Researcher: The target is a cupin domain-containing protein from Micrococcales.

Target sequence: MNIEPVLPTTKNPPERFAGDVWLDPIAMPHEEGQTMVVATVRFAPGARTAWHSHEYGQYLRVTQGIGRFGTRDGKIIEVHPGQTLYTPPGEEHWHAAAPGCFMEHIAMLQNGEDPSTLQRARHPRLRPRREGHGSP

Starting nanobody, numbered sequentially along the chain: QVQLVESGGGLVQAGGSLRLSCAASGSIRSAVFLGWYRQAPGKQRELVAAIIVGLFTDYADSVKGRFTLSRDNAKNTVYLQMNSLKPEDTAVYYCNVKTLDSYWGQGTQVTVSS

A model of the two together, with the target as the first chain:
């Protein structure tokens, strides 16, 4: 057994994400037959992913900040540090930092060998932010 | 140290196809980035296609629907299938693999004649 090396941070290209997102690998496959992928994903305020899905589903654990996660049916779930969201196989979704917040989560999934199983989806239309009126 | 050897480039007529291969001297299974860049004369190097942290595959808009990135972990090889080639696809194509370090191939020339 060995301590895993610290792998370099990867910043996503601007055209793939709204805003700035950084990925830090935690665990990648070593041996044939291993498929587990674990990464820390950090979102600047207002940042979000494109629509995507995973063949075997995904667990998302928020570790810092406040996350928002949406599905095609318009459902949006707010997730706080220490909570874990599960996305079923094939469910299209997006990840975002809540408005005015940063967000960090761990992504945990089984990766397929065929890169086409990780489909680039269209960016969701962000609902225009309305200024709060009468809010304390 | 990982060495990358690109192959499959060459001269092809517009509308034709080429398949680029990038053979790695070591395992690509744990790579956090597997991708192809290209550089045309007088232009900046641009990302063509990539697999990022096993989470998603990205394609440049100019190649979407025509190019397909794939990998074969058993052969430690990354492929770029290029269909419906256009003269503007003419460039030197570079394989890039990131693990602990970033590795580049020497490049392979693709020339698409009209």
């Amino acid at each position: 057994m060995n301590i895993e090396p610290v792998l370099p941070t990867t910043k996503n290209p601007p055209e793939r994400f709204a805003g700035d997102v950084w990925l830090d690998p935690i665990a990648m496959p070593h041996e044939e037959g291993q498929t587990m992928v674990v990464a820390t994903v950090r979102f600047a305020p207002g940042a979000r992913t494109a629509w995507h899905s995973h063949e075997y589903g995904q667990y998302l654990r928020v570790t810092q900040g406040i996350g928002r996660f949406g599905t095609r049916d318009g459902k949006i779930i707010e997730v706080h540090p220490g909570q874990t969201l599960y996305t079923p196989p094939g469910e299209e979704h997006w990840h975002a930092a809540a408005p005015g917040c940063f967000m960090e989560h761990i992504a945990m999934l089984q990766n397929g060998e065929d890169p086409s199983t990780l489909q680039r989806a269209r960016h969701p239309r962000l609902r225009p932010r309305r200024e709060g009126h009468g809010s304390p | 140290q990982v060495q990358l050897v690109e192959s499959g480039g060459g001269l092809v007529q517009a509308g034709g196809s080429l398949r680029l291969s990038c053979a790695a001297s070591g395992s690509i299974r744990s790579a956090v980035f597997l991708g192809w860049y290209r550089q045309a004369p007088g232009k900046q190097r641009e990302l063509v296609a990539a697999i990022i942290v096993g989470l998603f595959t990205d394609y440049a808009d100019s190649v979407k629907g025509r190019f397909t990135l794939s990998r074969d972990n058993a052969k430690n090889t990354v492929y770029l299938q290029m269909n419906s080639l256009k003269p503007e696809d003419t460039a030197v194509y570079y394989c890039n693999v990131k693990t602990l370090d970033s590795y580049w191939g020497q490049g392979t020339q693709v020339t698409v004649s009209s």

Modeller: Every structure and binding outcome here is a computational prediction, not a measurement.

Researcher: What does F56A do to the nanobody?

Modeller: Predicted affinity falls. In CDR2, F56 rests against the target's F17, and alanine is too short to replace that aromatic contact. This is a plausible cause, but the mutant has no reliable pose to confirm it.

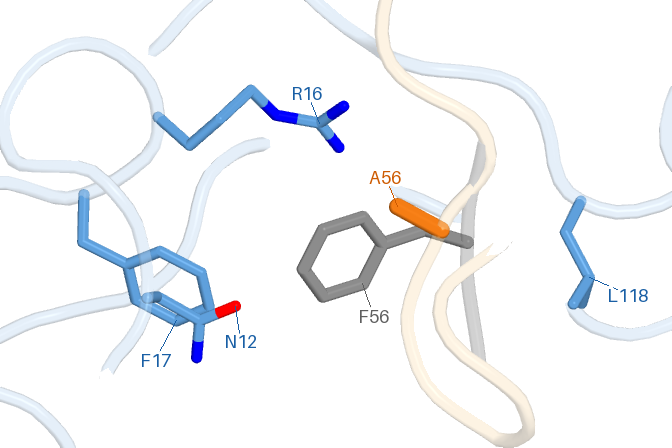
F56A laid onto the earlier pose near target R16, F17 and L118, with the old side chain gray, the new one orange and target residues blue. The close-ups each come from a single predicted structure, whose polar contacts are dashed; the description keeps to bonds found in a majority of the models.

Researcher: What about Y59N+L100W?

Modeller: Predicted affinity is lower than for the starting design. Y59 in CDR2 only grazes the target's R16, while L100 in CDR3 lies against its L7. Tryptophan may be too bulky there, but the pose is uncertain and neither mutation can be singled out.

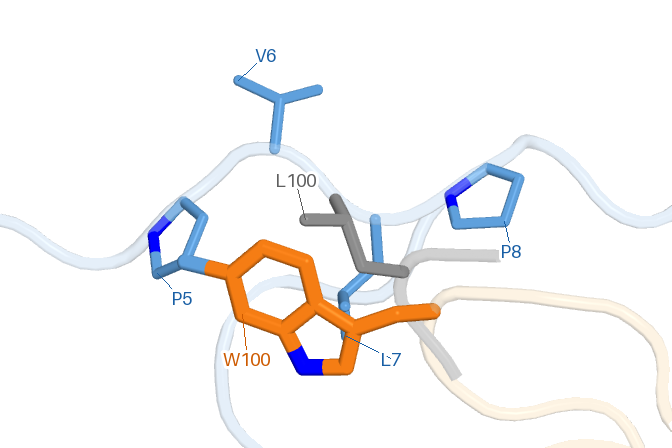
L100W beside target P5, V6, L7 and P8.

Researcher: And V32F+G54Y?

Modeller: The modelled interaction gets stronger. In CDR1, V32 touches the target's P25, and phenylalanine extends that contact to L7 and P8. In CDR2, G54 hardly meets the target, whereas tyrosine covers its M28, P29, V37 and N111. The binder's D58 also picks up target P13. Aromatic rings suit these largely nonpolar surfaces, though this pair cannot show which ring matters. Both carry forward in the current lead.

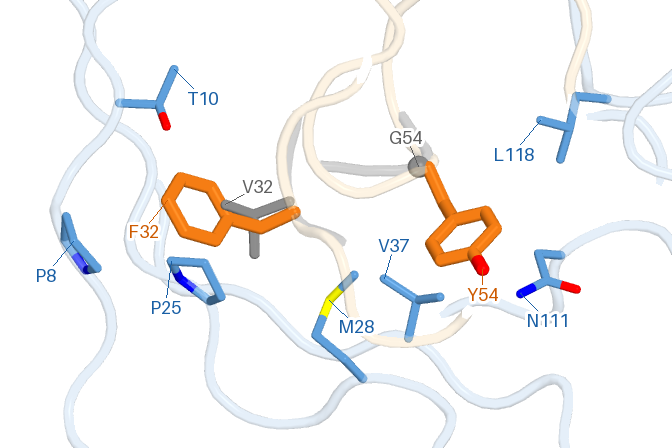
V32F and G54Y among target P8, P25, M28, V37 and N111.

Researcher: What happens when F33N is added?

Modeller: Predicted affinity rises. F33 in CDR1 has no consistent partner, while asparagine's small amide forms a hydrogen bond with the target's T10. The binder's V53 also gains contact with T10, and a close approach of like charges, binder K64 and target R16, disappears. Each could help. N33 joins the current lead.

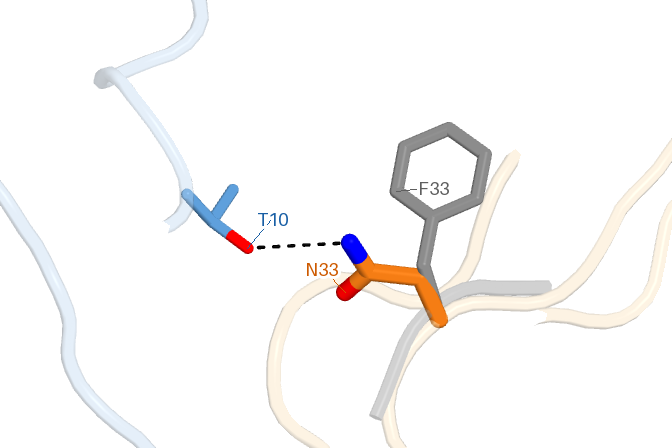
F33N beside target T10.

Researcher: How does F56W compare with that lead?

Modeller: It is expected to reduce affinity. In the current lead, F56 sits against the target's L118, while tryptophan lies against P13, R16, F17 and L23 instead. The larger ring may fit less comfortably, but the contacts alone don't explain the loss.

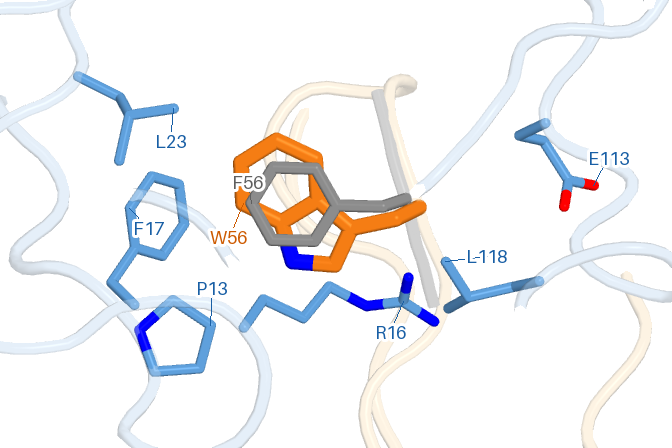
F56W among target P13, R16, F17, L23 and L118.

Researcher: What is the effect of Y59P?

Modeller: The modelled interaction gets weaker. Y59 has no stable target contact here, and proline just brushes the target's R16. The cause may lie in the binder's backbone, since proline restricts its shape and cannot donate a hydrogen bond.

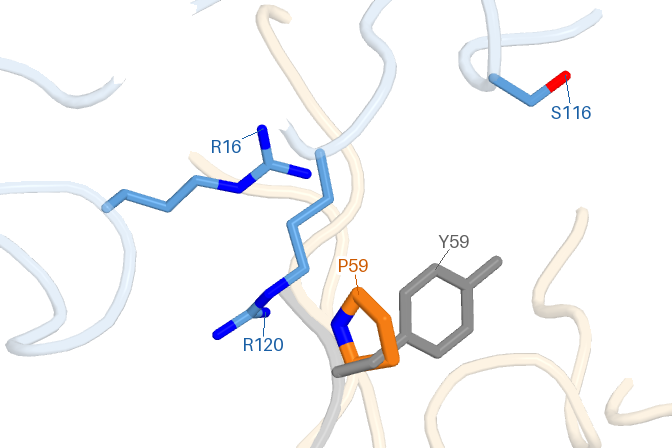
Y59P near target R16, S116 and R120.

Researcher: How does Y54R+F56V fare?

Modeller: Predicted affinity is lower. R54 keeps tyrosine's contacts with the target's M28, P29 and V37, and forms hydrogen bonds involving backbone atoms with N111 and G112. However, V56 scarcely reaches target L118, and the binder's V53 loses target T10. The new bonds may not make up for the lost packing, though the mutations aren't separated.

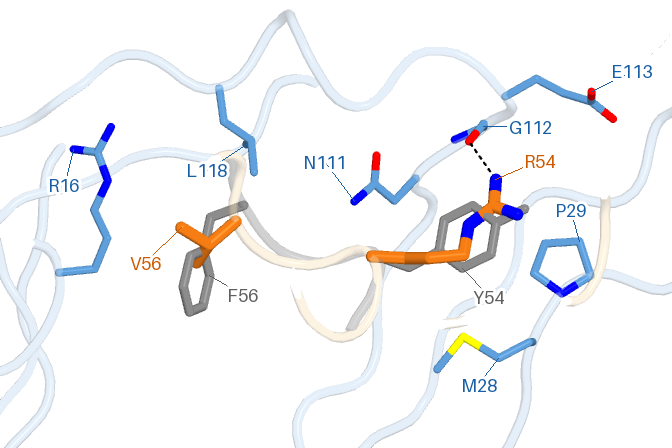
Y54R and F56V with target M28, P29, N111, G112 and L118.

Researcher: And F56V+Y59T?

Modeller: Predicted affinity falls. Valine has no lasting contact to replace that of F56 with target L118, and the binder's V53 again loses target T10. Neither tyrosine nor threonine at 59 engages the target steadily, which makes the missing ring at 56 the likelier cause.

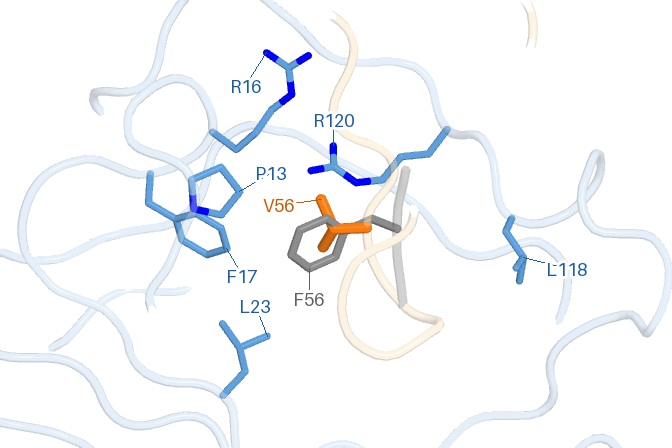
F56V near target R16, F17, L23 and L118.

Researcher: What comes of F56Y+L100G?

Modeller: Predicted affinity is about the same. Tyrosine keeps a phenylalanine-sized ring against the target's L118 and also reaches L23 and H52. Glycine gives up leucine's packing against target P5 and L7, only skimming L7 and P8. Both changes may be harmless, or a gain may offset a loss. The current lead stays.

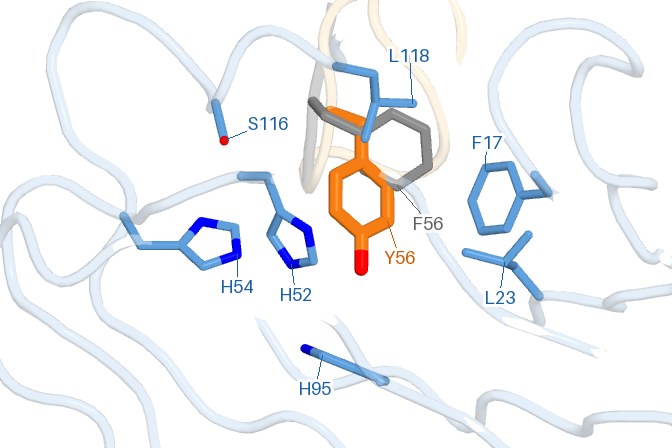
F56Y among target L23, H52, H54 and L118.

Researcher: What about L55D+T57P in CDR2?

Modeller: The modelled interaction gets much weaker. L55 nestles against the target's V37 and L109, a nonpolar patch poorly suited to a charge, and aspartate only grazes N111, G112, P115 and L118. Proline loses the hydrogen bond between the backbones of T57 and target L118. The pose shifts, so the binder's Y54 gains target L23 and L109, but its R29 loses H30 and E31, and its V53 loses T10. Either mutation could drive this.

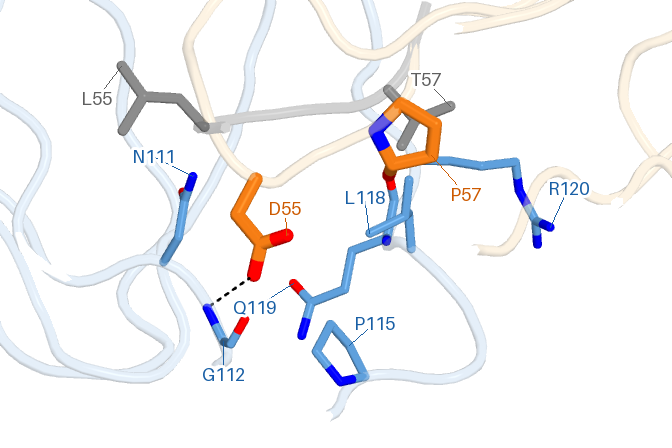
L55D and T57P near target N111, G112, P115 and L118, with the old binder laid onto the new pose.

Researcher: What if Y54G restores the original glycine?

Modeller: Predicted affinity barely changes, although the ring's packing against the target's M28, P29, V37 and N111 gives way to glancing contacts. This suggests that V32F supplied most of the earlier paired gain, though N33 was absent then. The current lead keeps Y54.

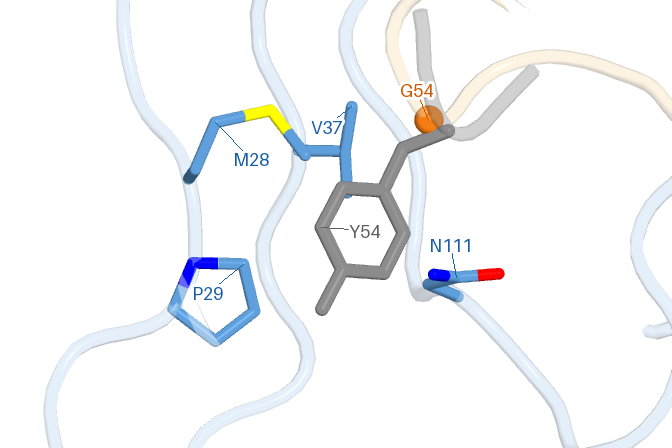
Y54G near target M28, P29, V37 and N111.

Researcher: And Y54A?

Modeller: The modelled interaction is about as strong as the current lead's. Alanine's methyl group still meets the target's M28 and V37, but not P29 or N111, and the binder's R29 loses target H30. Position 54 appears not to need a large side chain, and alanine is not carried forward.

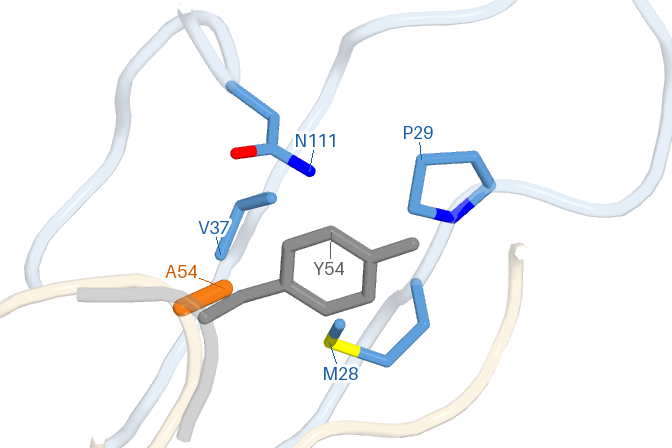
Y54A near target M28, P29, V37 and N111.

Researcher: What does F32I+Y54H do?

Modeller: This mutant is expected to reduce affinity. Isoleucine keeps the target's L7, P8 and P25 but loses M28, which F32 reaches in the current lead. Histidine keeps target M28, P29 and V37 but loses N111. Since position 54 tolerates glycine and alanine, the missing ring at 32 is the likelier cause, although histidine could carry its own cost.

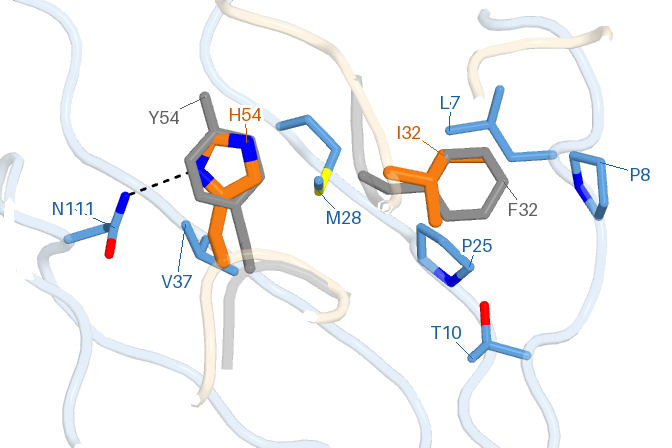
F32I and Y54H among target L7, P8, P25, M28, V37 and N111.

Researcher: How does Y59T do alone?

Modeller: Predicted affinity is essentially unchanged, so the current lead stays. Tyrosine has no regular partner, and threonine only brushes the target's R16. That points to F56V as the source of the loss in F56V+Y59T. It also suggests that Y59P suffers from introducing proline rather than from removing tyrosine.

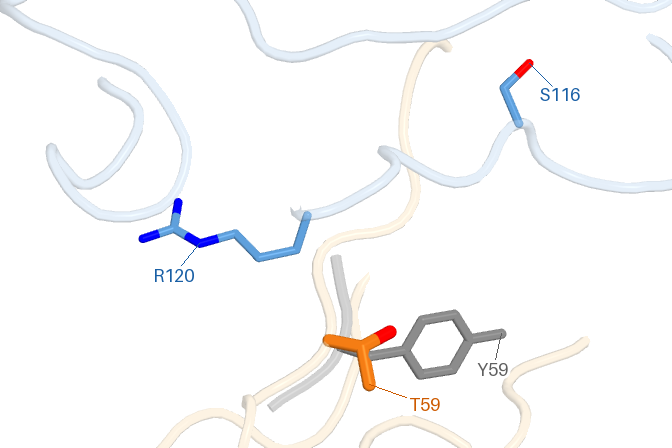
Y59T near target S116 and R120.

Researcher: What happens with R29Y+L55Q?

Modeller: Predicted affinity falls sharply, and the binder takes a different pose. In CDR1, R29 lies along the target's H30, E31 and E32, an acidic stretch that suits a positive charge. Tyrosine meets M28 instead. Glutamine at 55 keeps target L109 but trades V37 for H54, bringing a polar group to a nonpolar patch. Either change could be responsible.

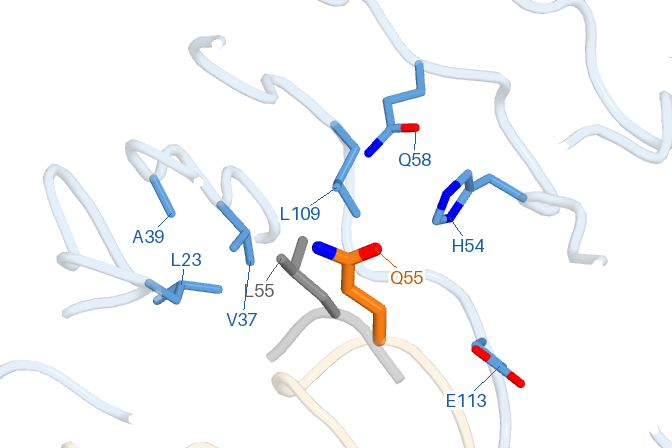
L55Q among target V37, H54 and L109.

Researcher: And D58T?

Modeller: It is expected to enhance affinity. Like D58, threonine at this CDR2 position rests against the target's P13, but it adds a hydrogen bond to E15. The backbone of the binder's Y59 also bonds to E15, and framework K64 forms a salt bridge with it. Replacing a negative charge with a hydroxyl plausibly lets this glutamate come closer. T58 enters the current lead.

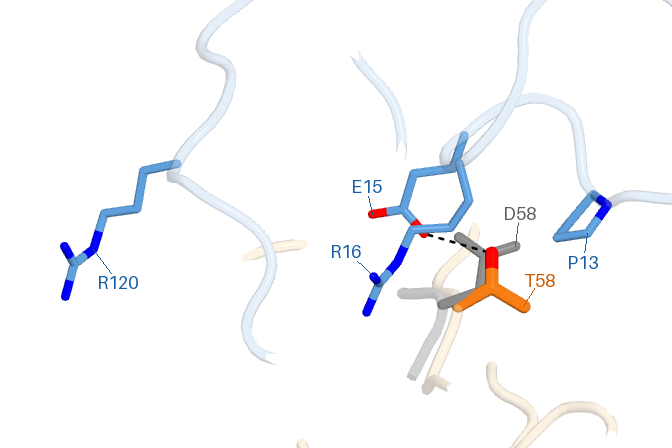
D58T beside target P13, E15 and R16.

Researcher: Which design is best overall?

Modeller: The one carrying V32F+F33N+G54Y+D58T. Its predicted affinity is much higher than the starting design's, with moderate confidence in the modelled interface.

Its sequence is: QVQLVESGGGLVQAGGSLRLSCAASGSIRSAFNLGWYRQAPGKQRELVAAIIVYLFTTYADSVKGRFTLSRDNAKNTVYLQMNSLKPEDTAVYYCNVKTLDSYWGQGTQVTVSS

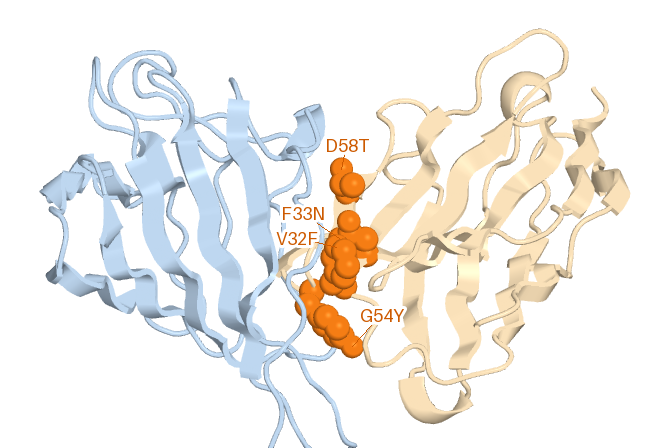
The final complex, with the target pale blue, the binder pale orange and the side chains that differ from the start as orange spheres.

Researcher: What does this target want from a binder?

Modeller: The predictions favor nonpolar packing with a few well-placed polar groups. On the binder, that means an aromatic ring at 32 against the target's L7, P8, P25 and M28, and a small hydrogen-bonding side chain at 33 for target T10. Position 58 favors neutral threonine over aspartate beside target E15, which also pairs with the binder's K64.

Position 56 favors phenylalanine, or possibly tyrosine. In the final model, F56 lies against the target's P13, R16, F17 and L23, though its partners vary between designs. Paired mutants also support keeping positive R29 beside target E31 and E32, and nonpolar L55 against target L109. Position 54 accepts glycine, alanine or tyrosine, and 59 accepts threonine.

The predictions argue against small side chains or tryptophan at 56, and against proline at 59. With less certainty, because the mutations come in pairs, they also disfavor polar or charged residues at 55 and proline at 57, where the backbone forms a hydrogen bond with the target.